# Side-chain requirements of a minibinder against the TRM112-like protein

The site on the multifunctional methyltransferase subunit TRM112-like protein poses a mixed chemical problem: hydrophobic side chains lie among charged groups and polar loops, so a binder must cover the former without stranding the latter. An 88-residue minibinder meets this surface mainly through its third and fourth helices. All structures and outcomes here are computed predictions, untested by experiment.

Target sequence: MKLLTHNMLTSHVKGVTKGYPLIIKATEVKVNELDFNAQFVSRMIPKLEWPALVQAAEWLGQSQELPDTLIPDYENDEEFLRKVHRVLLEVEVIEGCLQCPESGREFPISKGVPNMLLNEGE

Starting binder: MILKLIKRIIKLMKKFSPKNAKKKLKELNEARQEFIEEVKKEKLTPSEKAILANFQEILVVVIQSKSEKLIKKAADLFEDILEELEKQ

Predicted complex (target, then binder):
């Protein structure tokens, strides 16, 4: 699971209204190098919940890469965009789970894929 | 062509509802399989492959969730990915 995916995921457990961000409990993490595209990263940043990305980075031991708040003029800062690229797209959770912070419901991550399927009646 | 498949997938995701879920999930899974095969056939730059990998991961997760909420959120993000690919 890439952190771009984590940033868009929210708890869909019935009755949950504050199920974001999902808590990451990783047991296996890998970093896979990908070609950097500055324009793509720059366009994705306004679509992100930035505090949730920083929190996810902290859970994965990547907190030194990102500032707590977006920097001004980040579109022209290649060093910053490369750090976002690494955290957002190159860090992958291979094994573990995602946990709803309100209900405590856990969604397993296996082979890099979170299973967000709920049981009937949930 | 990959861009046409992405547009079709986004359209299917936007039309997803509880009333049509069984049919739309089947159509989305079929379109996802066609997308995987098309990525193998096309001459893509490493940058294009990296962008499309995000599309594939998110699509698998939201289809498996069967969640209208997650599918609709992913459709909005996929429009941004499509716009970036169209500029190349």
């Amino acid at each position: 699971m890439k952190l771009l995916t984590h940033n868009m995921l929210t708890s869909h457990v019935k009755g949950v209204t504050k199920g974001y961000p999902l808590i990451i409990k990783a047991t296996e993490v890998k970093v896979n190098e990908l070609d950097f595209n500055a324009q793509f990263v720059s366009r994705m940043i306004p679509k992100l919940e930035w505090p949730a990305l920083v929190q996810a980075a902290e859970w994965l031991g990547q907190s030194q890469e990102l500032p707590d708040t977006l920097i001004p003029d980040y579109e022209n800062d290649e060093e910053f965009l490369r750090k976002v690229h690494r955290v957002l797209l190159e860090v992958e959770v291979i094994e573990g789970c995602l946990q709803c912070p309100e209900s405590g419901r856990e969604f397993p991550i296996s082979k890099g894929v979170p299973n967000m399927l709920l049981n009937e009646g949930e | 062509m990959i861009l046409k498949l992405i547009k079709r997938i986004i359209k299917l995701m936007k039309k997803f509802s509880p009333k049509n879920a069984k049919k739309k999930l089947k159509e989305l899974n079929e379109a996802r399989q066609e997308f995987i095969e098309e990525v193998k056939k096309e001459k893509l730059t490493p940058s294009e492959k990296a962008i499309l990998a995000n599309f594939q991961e998110i699509l698998v997760v939201v289809i498996q969730s069967k969640s209208e909420k997650l599918i609709k959120k992913a459709a909005d993000l996929f429009e941004d990915i499509l716009e970036e690919l169209e500029k190349q």

Each round applies replacements to the baseline, the best design so far. Residues belong to the binder unless assigned to the target.

## The central helical contact

Round 1 applies p.Ala74Gln/p.Asp80Ser to helix 4, where Ala74 grazes target Met8 and Asp80 forms a salt bridge with target Lys47. The modelled interface deteriorates sharply. Gln74 packs against target Met8 and hydrogen-bonds to its backbone, while Ser80 keeps contact but loses the charge pair. Crowding at position 74 may contribute, though the two effects are not separated.

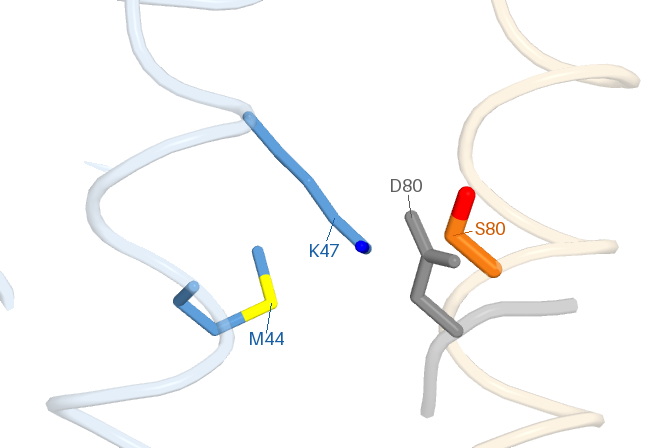
Close-up of p.Asp80Ser, with the old side chain gray, the new one orange, and target Met44 and Lys47 blue. These views use one predicted model apiece and draw its polar contacts as dashes; some don't hold up in repeat predictions, and the text doesn't count them.

In round 2, p.Asn54His/p.Ile58Leu alters helix 3, where Asn54 touches target Leu4 and Ile58 covers target Leu4, Thr5 and Met8. The variant scores below the baseline. His54 reaches target Lys2, Phe40 and Leu89, but neither new residue holds target Leu4, and uncovering that hydrophobic side chain may be the cost.

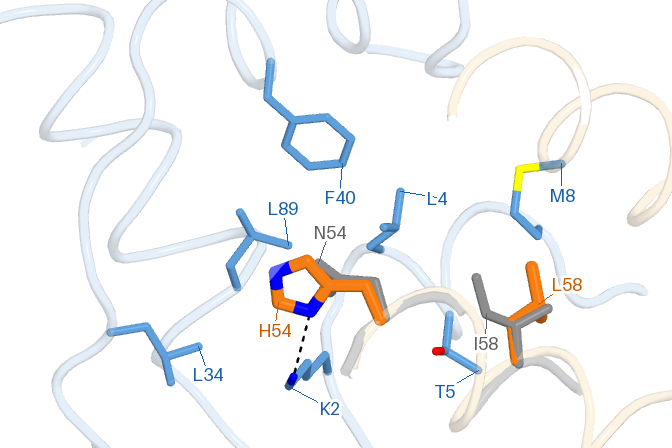
Replacements p.Asn54His/p.Ile58Leu near target Lys2, Leu4, Met8 and Phe40.

Round 3, p.Ala50Gly/p.Leu70Tyr, changes an alanine that brushes target Lys2, Leu34 and Asp35, and a leucine lying against target Leu9, Thr10, His12 and Met116. A large predicted loss follows. Tyr70 retains only target Thr10, and Gly50 skims target Lys2. The rigid ring may fit poorly, and glycine may destabilize the helix.

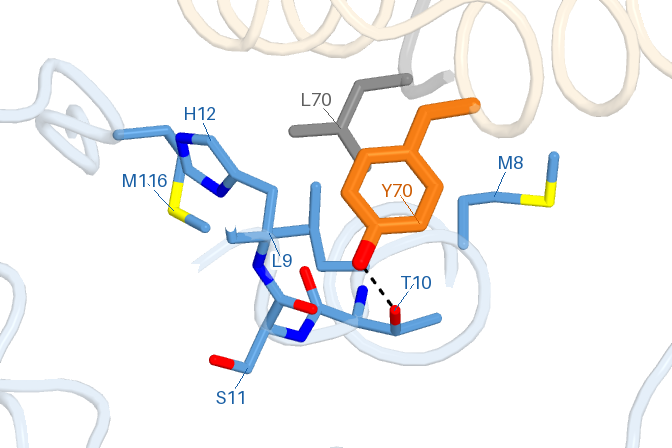
Replacement p.Leu70Tyr beside target Leu9, Thr10, His12 and Met116.

Round 4 introduces p.Ala74Thr/p.Leu77Ile, with Ala74 near target Met8 and Leu77 resting on target Leu4 and Met44. By the model, this design is much less likely to bind. Thr74 finds no stable partner and Ile77 meets only target Met8. Both branch at the β-carbon, which plausibly strains the helix and redirects its packing.

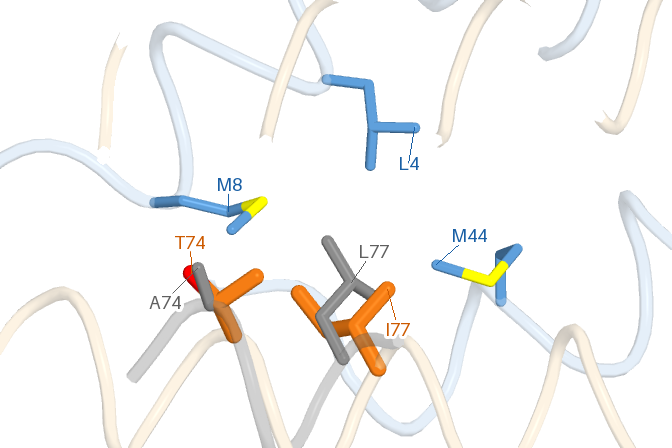
Replacements p.Ala74Thr/p.Leu77Ile with target Leu4, Met8 and Met44.

## The target's amino terminus and neighbouring helices

Round 5 brings p.Glu57Ser/p.Lys66Met. Glu57 lies against target Met1 and Lys2, hydrogen-bonding to the latter's backbone and to target Thr5, while Lys66 touches target Leu117. The result falls far below the baseline. Ser57 scarcely reaches target Thr5 and Met66 makes no lasting contact. Serine is probably too short to sustain the glutamate's hydrogen bonds.

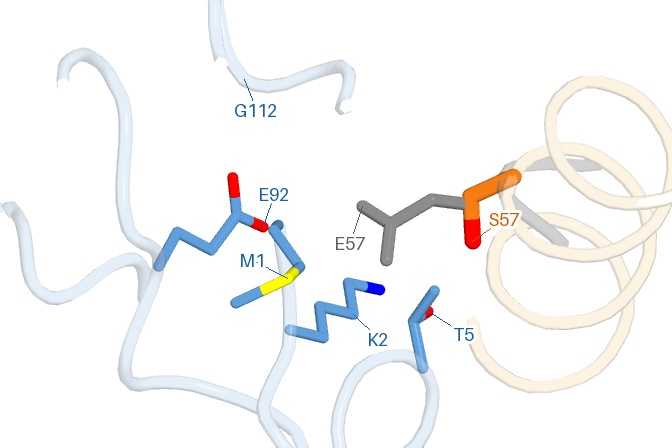
Replacement p.Glu57Ser among target Met1, Lys2, Thr5 and Glu92.

In round 6, p.Leu77Phe/p.Asp80Thr replaces the leucine on target Leu4 and Met44 and the aspartate paired with target Lys47. The modelled interface is essentially unchanged in quality, and the baseline stays. Phe77 keeps both partners and adds target Met8, whereas Thr80 loses the salt bridge. Either the extra packing compensates or that bridge matters little.

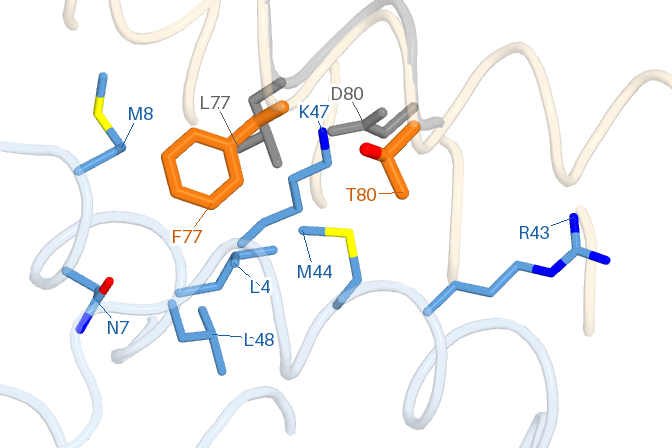
Replacements p.Leu77Phe/p.Asp80Thr facing target Leu4, Met8, Met44 and Lys47.

## Contacts along helix 3

Round 7 applies p.Ser47Thr/p.Val61Trp, where Ser47 hydrogen-bonds to target Asn37 and Val61 sits against target Leu9 and Pro114. The predicted loss is large. The binder can no longer be placed reliably, so no new contacts can be described, although tryptophan may simply exceed the available space.

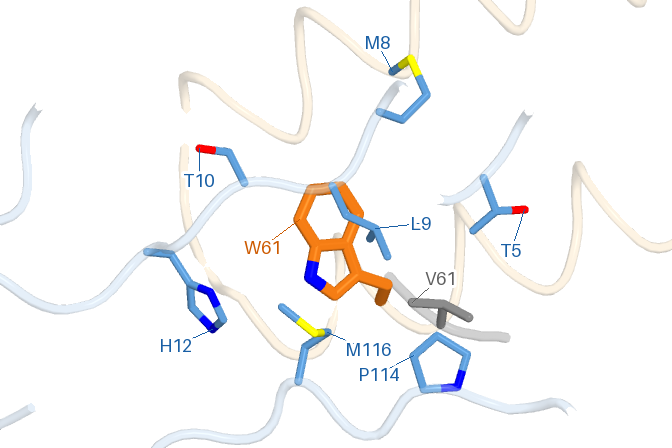
Replacement p.Val61Trp near target Leu9, Pro114 and Met116.

Round 8, p.Ile58Tyr/p.Lys69Leu, changes the isoleucine over target Leu4, Thr5 and Met8 and a lysine touching target Thr10. The modelled interface deteriorates markedly. Tyr58 shifts to target Met8 and Leu9, and Leu69 to target His12, while Lys73 and Glu84 lose packing against target Met8 and Phe40, respectively. These distant losses suggest that the ring displaces the helices.

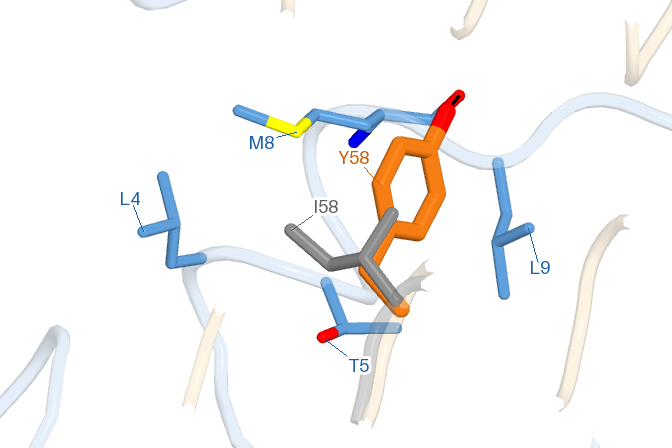
Replacement p.Ile58Tyr with target Leu4, Thr5, Met8 and Leu9.

In round 9, p.Pro46Leu/p.Lys66Ile alters the proline on target Asp35 and the loop lysine on target Leu117. This variant scores far below the baseline. Leu46 only grazes its partner and Ile66 has none, but other residues gain packing, so the contacts do not readily explain so large a loss.

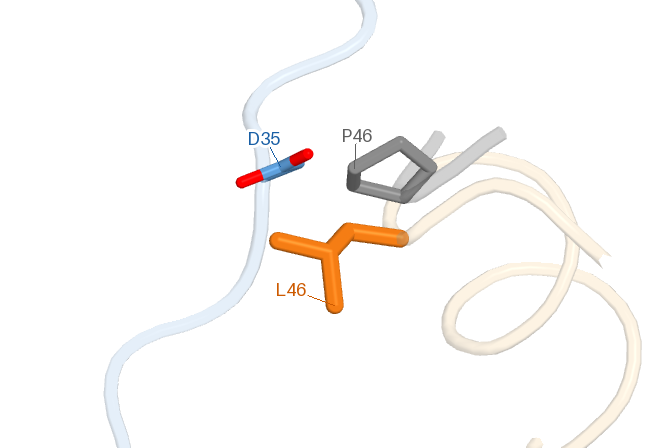
Replacement p.Pro46Leu beside target Asp35.

## The target's His12 loop and Arg43 edge

Round 10 introduces p.Ser65Thr/p.Lys87Asn. Ser65 touches target Met116, and Lys87 lies against the likewise positive target Arg43. The modelled interface improves, making this the baseline. Thr65 adds target His12, Asn87 largely withdraws from the arginine, and Gln64 gains target Leu117. Relief of repulsion and an extra methyl group could each contribute.

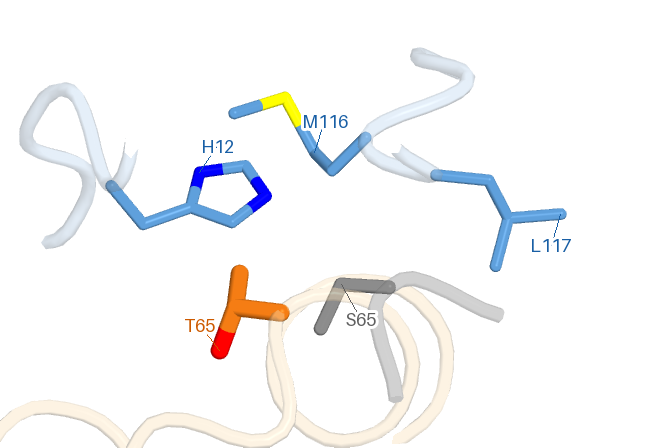
Replacement p.Ser65Thr near target His12, Met116 and Leu117.

Round 11 applies p.Leu70Met/p.Asn87Ser to this baseline, in which Leu70 contacts only target Thr10 and Asn87 brushes target Arg43. The result is a predicted gain, and both replacements are carried forward. Met70 spans target Leu9, Thr10 and His12, while Ser87 hydrogen-bonds to target Gln39. Flexible methionine may follow this loop better than tyrosine can, though the new polar bond may matter as much.

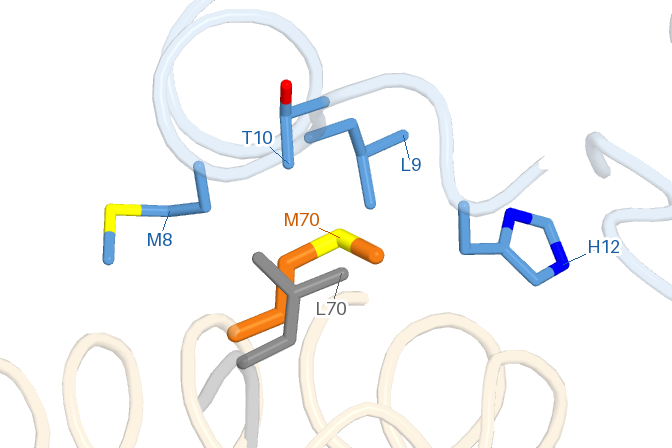
Replacement p.Leu70Met along target Met8, Leu9, Thr10 and His12.

## The patches around target Phe40 and Met116

Round 12 combines p.Ala50Met/p.Asn54Ala/p.Val61Ala/p.Ile81Met. Ala50 grazes target Lys2, to which Asn54 hydrogen-bonds while touching target Leu4 and Phe40. Val61 meets target Leu9, Pro114 and Met116, and Ile81 meets target Phe40 and Met44. By the model the variant is more likely to bind, and it becomes the baseline.

Met50 now covers target Leu34, Phe40 and Leu89, Met81 keeps its predecessor's partners, and Glu57 gains a salt bridge with target Lys2. Ala54 makes only faint contact, and Ala61 retains just target Leu9. New hydrophobic burial, with smaller neighbours letting helix 3 settle, is a plausible cause, but no single replacement can be credited.

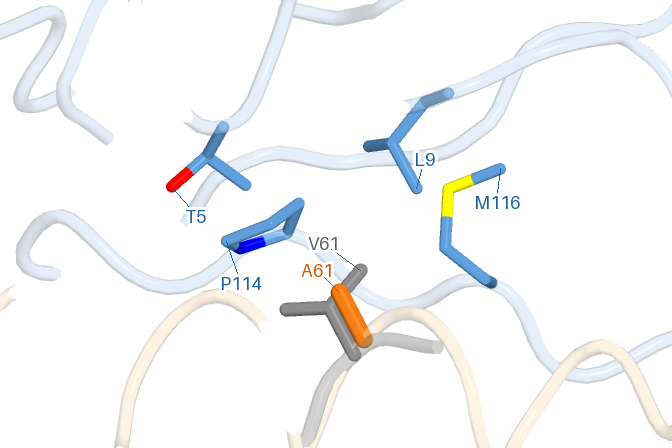
Replacement p.Val61Ala with target Thr5, Leu9, Pro114 and Met116.

In round 13, p.Phe35Leu/p.Gln64Lys changes a helix 2 residue without stable target contact and a glutamine that touches target Met116 and Leu117, hydrogen-bonding to the former's backbone. The design scores about level with the baseline and is not kept. Leu35 remains unengaged, and Lys64 preserves the packing without the hydrogen bond, which therefore seems dispensable.

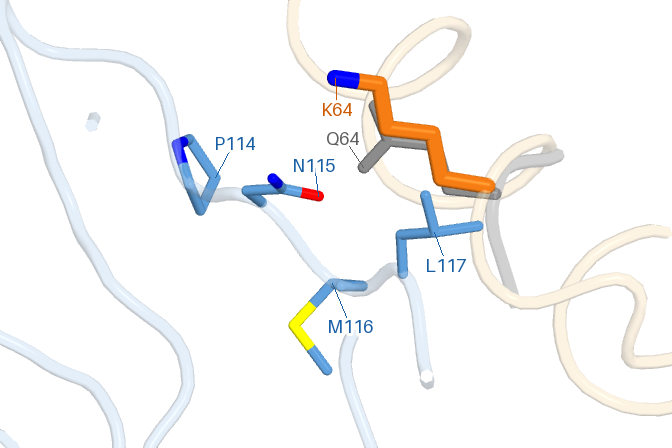
Replacement p.Gln64Lys beside target Pro114, Asn115, Met116 and Leu117.

## Polar contacts and the middle of helix 3

Round 14 brings p.Glu57Leu/p.Thr65Arg/p.Asp76Asn/p.Glu84Asp. Glu57 bonds to target Lys2 and Thr5, Thr65 touches target His12 and Met116, and Asp76 skims target Lys47. Glu84 hydrogen-bonds to target Asn37 and Gln39 and pairs with target Arg43. The modelled interface deteriorates severely. No dependable binding arrangement emerges; disruption of both glutamate networks is a reasonable inference, though the bulky arginine may also interfere.

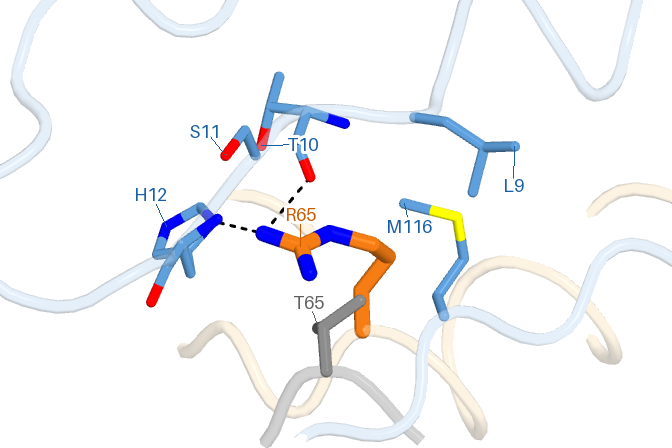
Replacement p.Thr65Arg near target Thr10, His12 and Met116.

Round 15, p.Glu57Leu/p.Thr65Ile, again changes the glutamate at the target's amino terminus and the threonine on target His12 and Met116. A large predicted loss results. Ile65 keeps both partners, but Leu57 touches only target Val113, and Pro46, Met50 and Ala61 each lose a contact. Together with round 5, this suggests that the glutamate's polar bonds position helix 3, despite the like charge of nearby target Glu92.

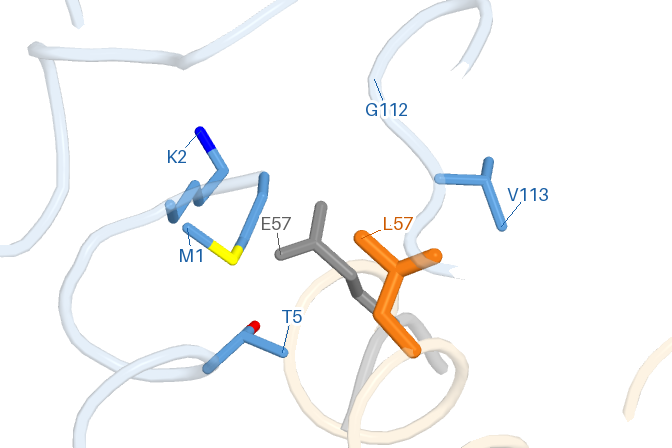
Replacement p.Glu57Leu among target Met1, Lys2, Thr5 and Val113.

Round 16 applies p.Ile58Phe/p.Ala61Tyr, where Ile58 covers target Leu4, Thr5 and Met8 and Ala61 touches target Leu9. The model makes this design far less likely to bind. Its placement is too uncertain to yield contacts, but, as in rounds 7 and 8, aromatic rings appear too large for this stretch.

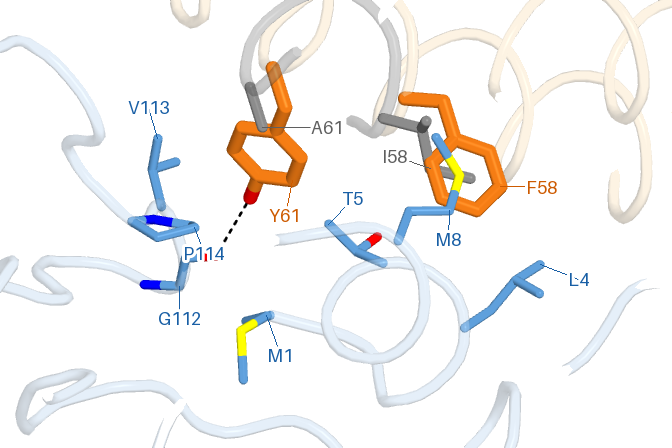
Replacements p.Ile58Phe/p.Ala61Tyr with target Leu4, Thr5, Met8 and Pro114.

## The interface as a whole

The best design is that of round 12, which scores far above the start and has a confidently predicted interface. It carries p.Ala50Met/p.Asn54Ala/p.Val61Ala/p.Ser65Thr/p.Leu70Met/p.Ile81Met/p.Lys87Ser.

Final binder: MILKLIKRIIKLMKKFSPKNAKKKLKELNEARQEFIEEVKKEKLTPSEKMILAAFQEILVAVIQTKSEKMIKKAADLFEDMLEELESQ

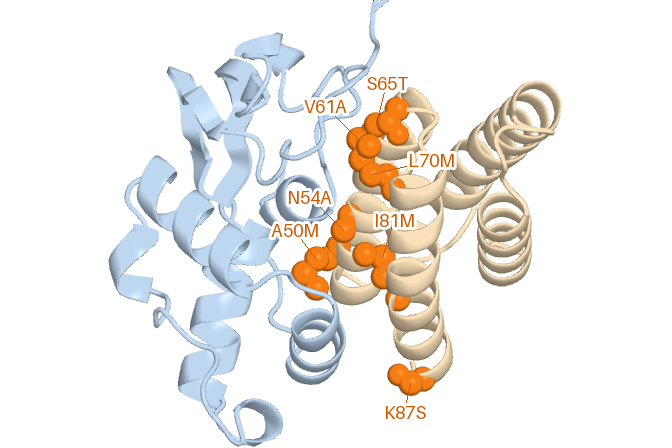
The whole final complex, with the target pale blue, the binder pale orange, and side chains that differ from the start as orange spheres.

Because replacements always come in groups, preferences at single positions remain inferences. The predictions favor a hydrophobic centre, with Ile58 and Leu77 over target Leu4 and Met8, and phenylalanine apparently tolerated at position 77. Around it they favor flexible methionines at positions 50 and 81 against target Phe40 and at 70 along the target's His12 loop, with small residues at 54 and 61 and threonine at 65.

Among polar contacts, they favor Glu57 at target Lys2 and Thr5, Glu84 at target Gln39 and Arg43, and a small neutral hydrogen-bonding residue at position 87. They disfavor aromatic rings at 58, 61 and 70, enlargement of Ala74, removal of Glu57, and a positive charge facing target Arg43.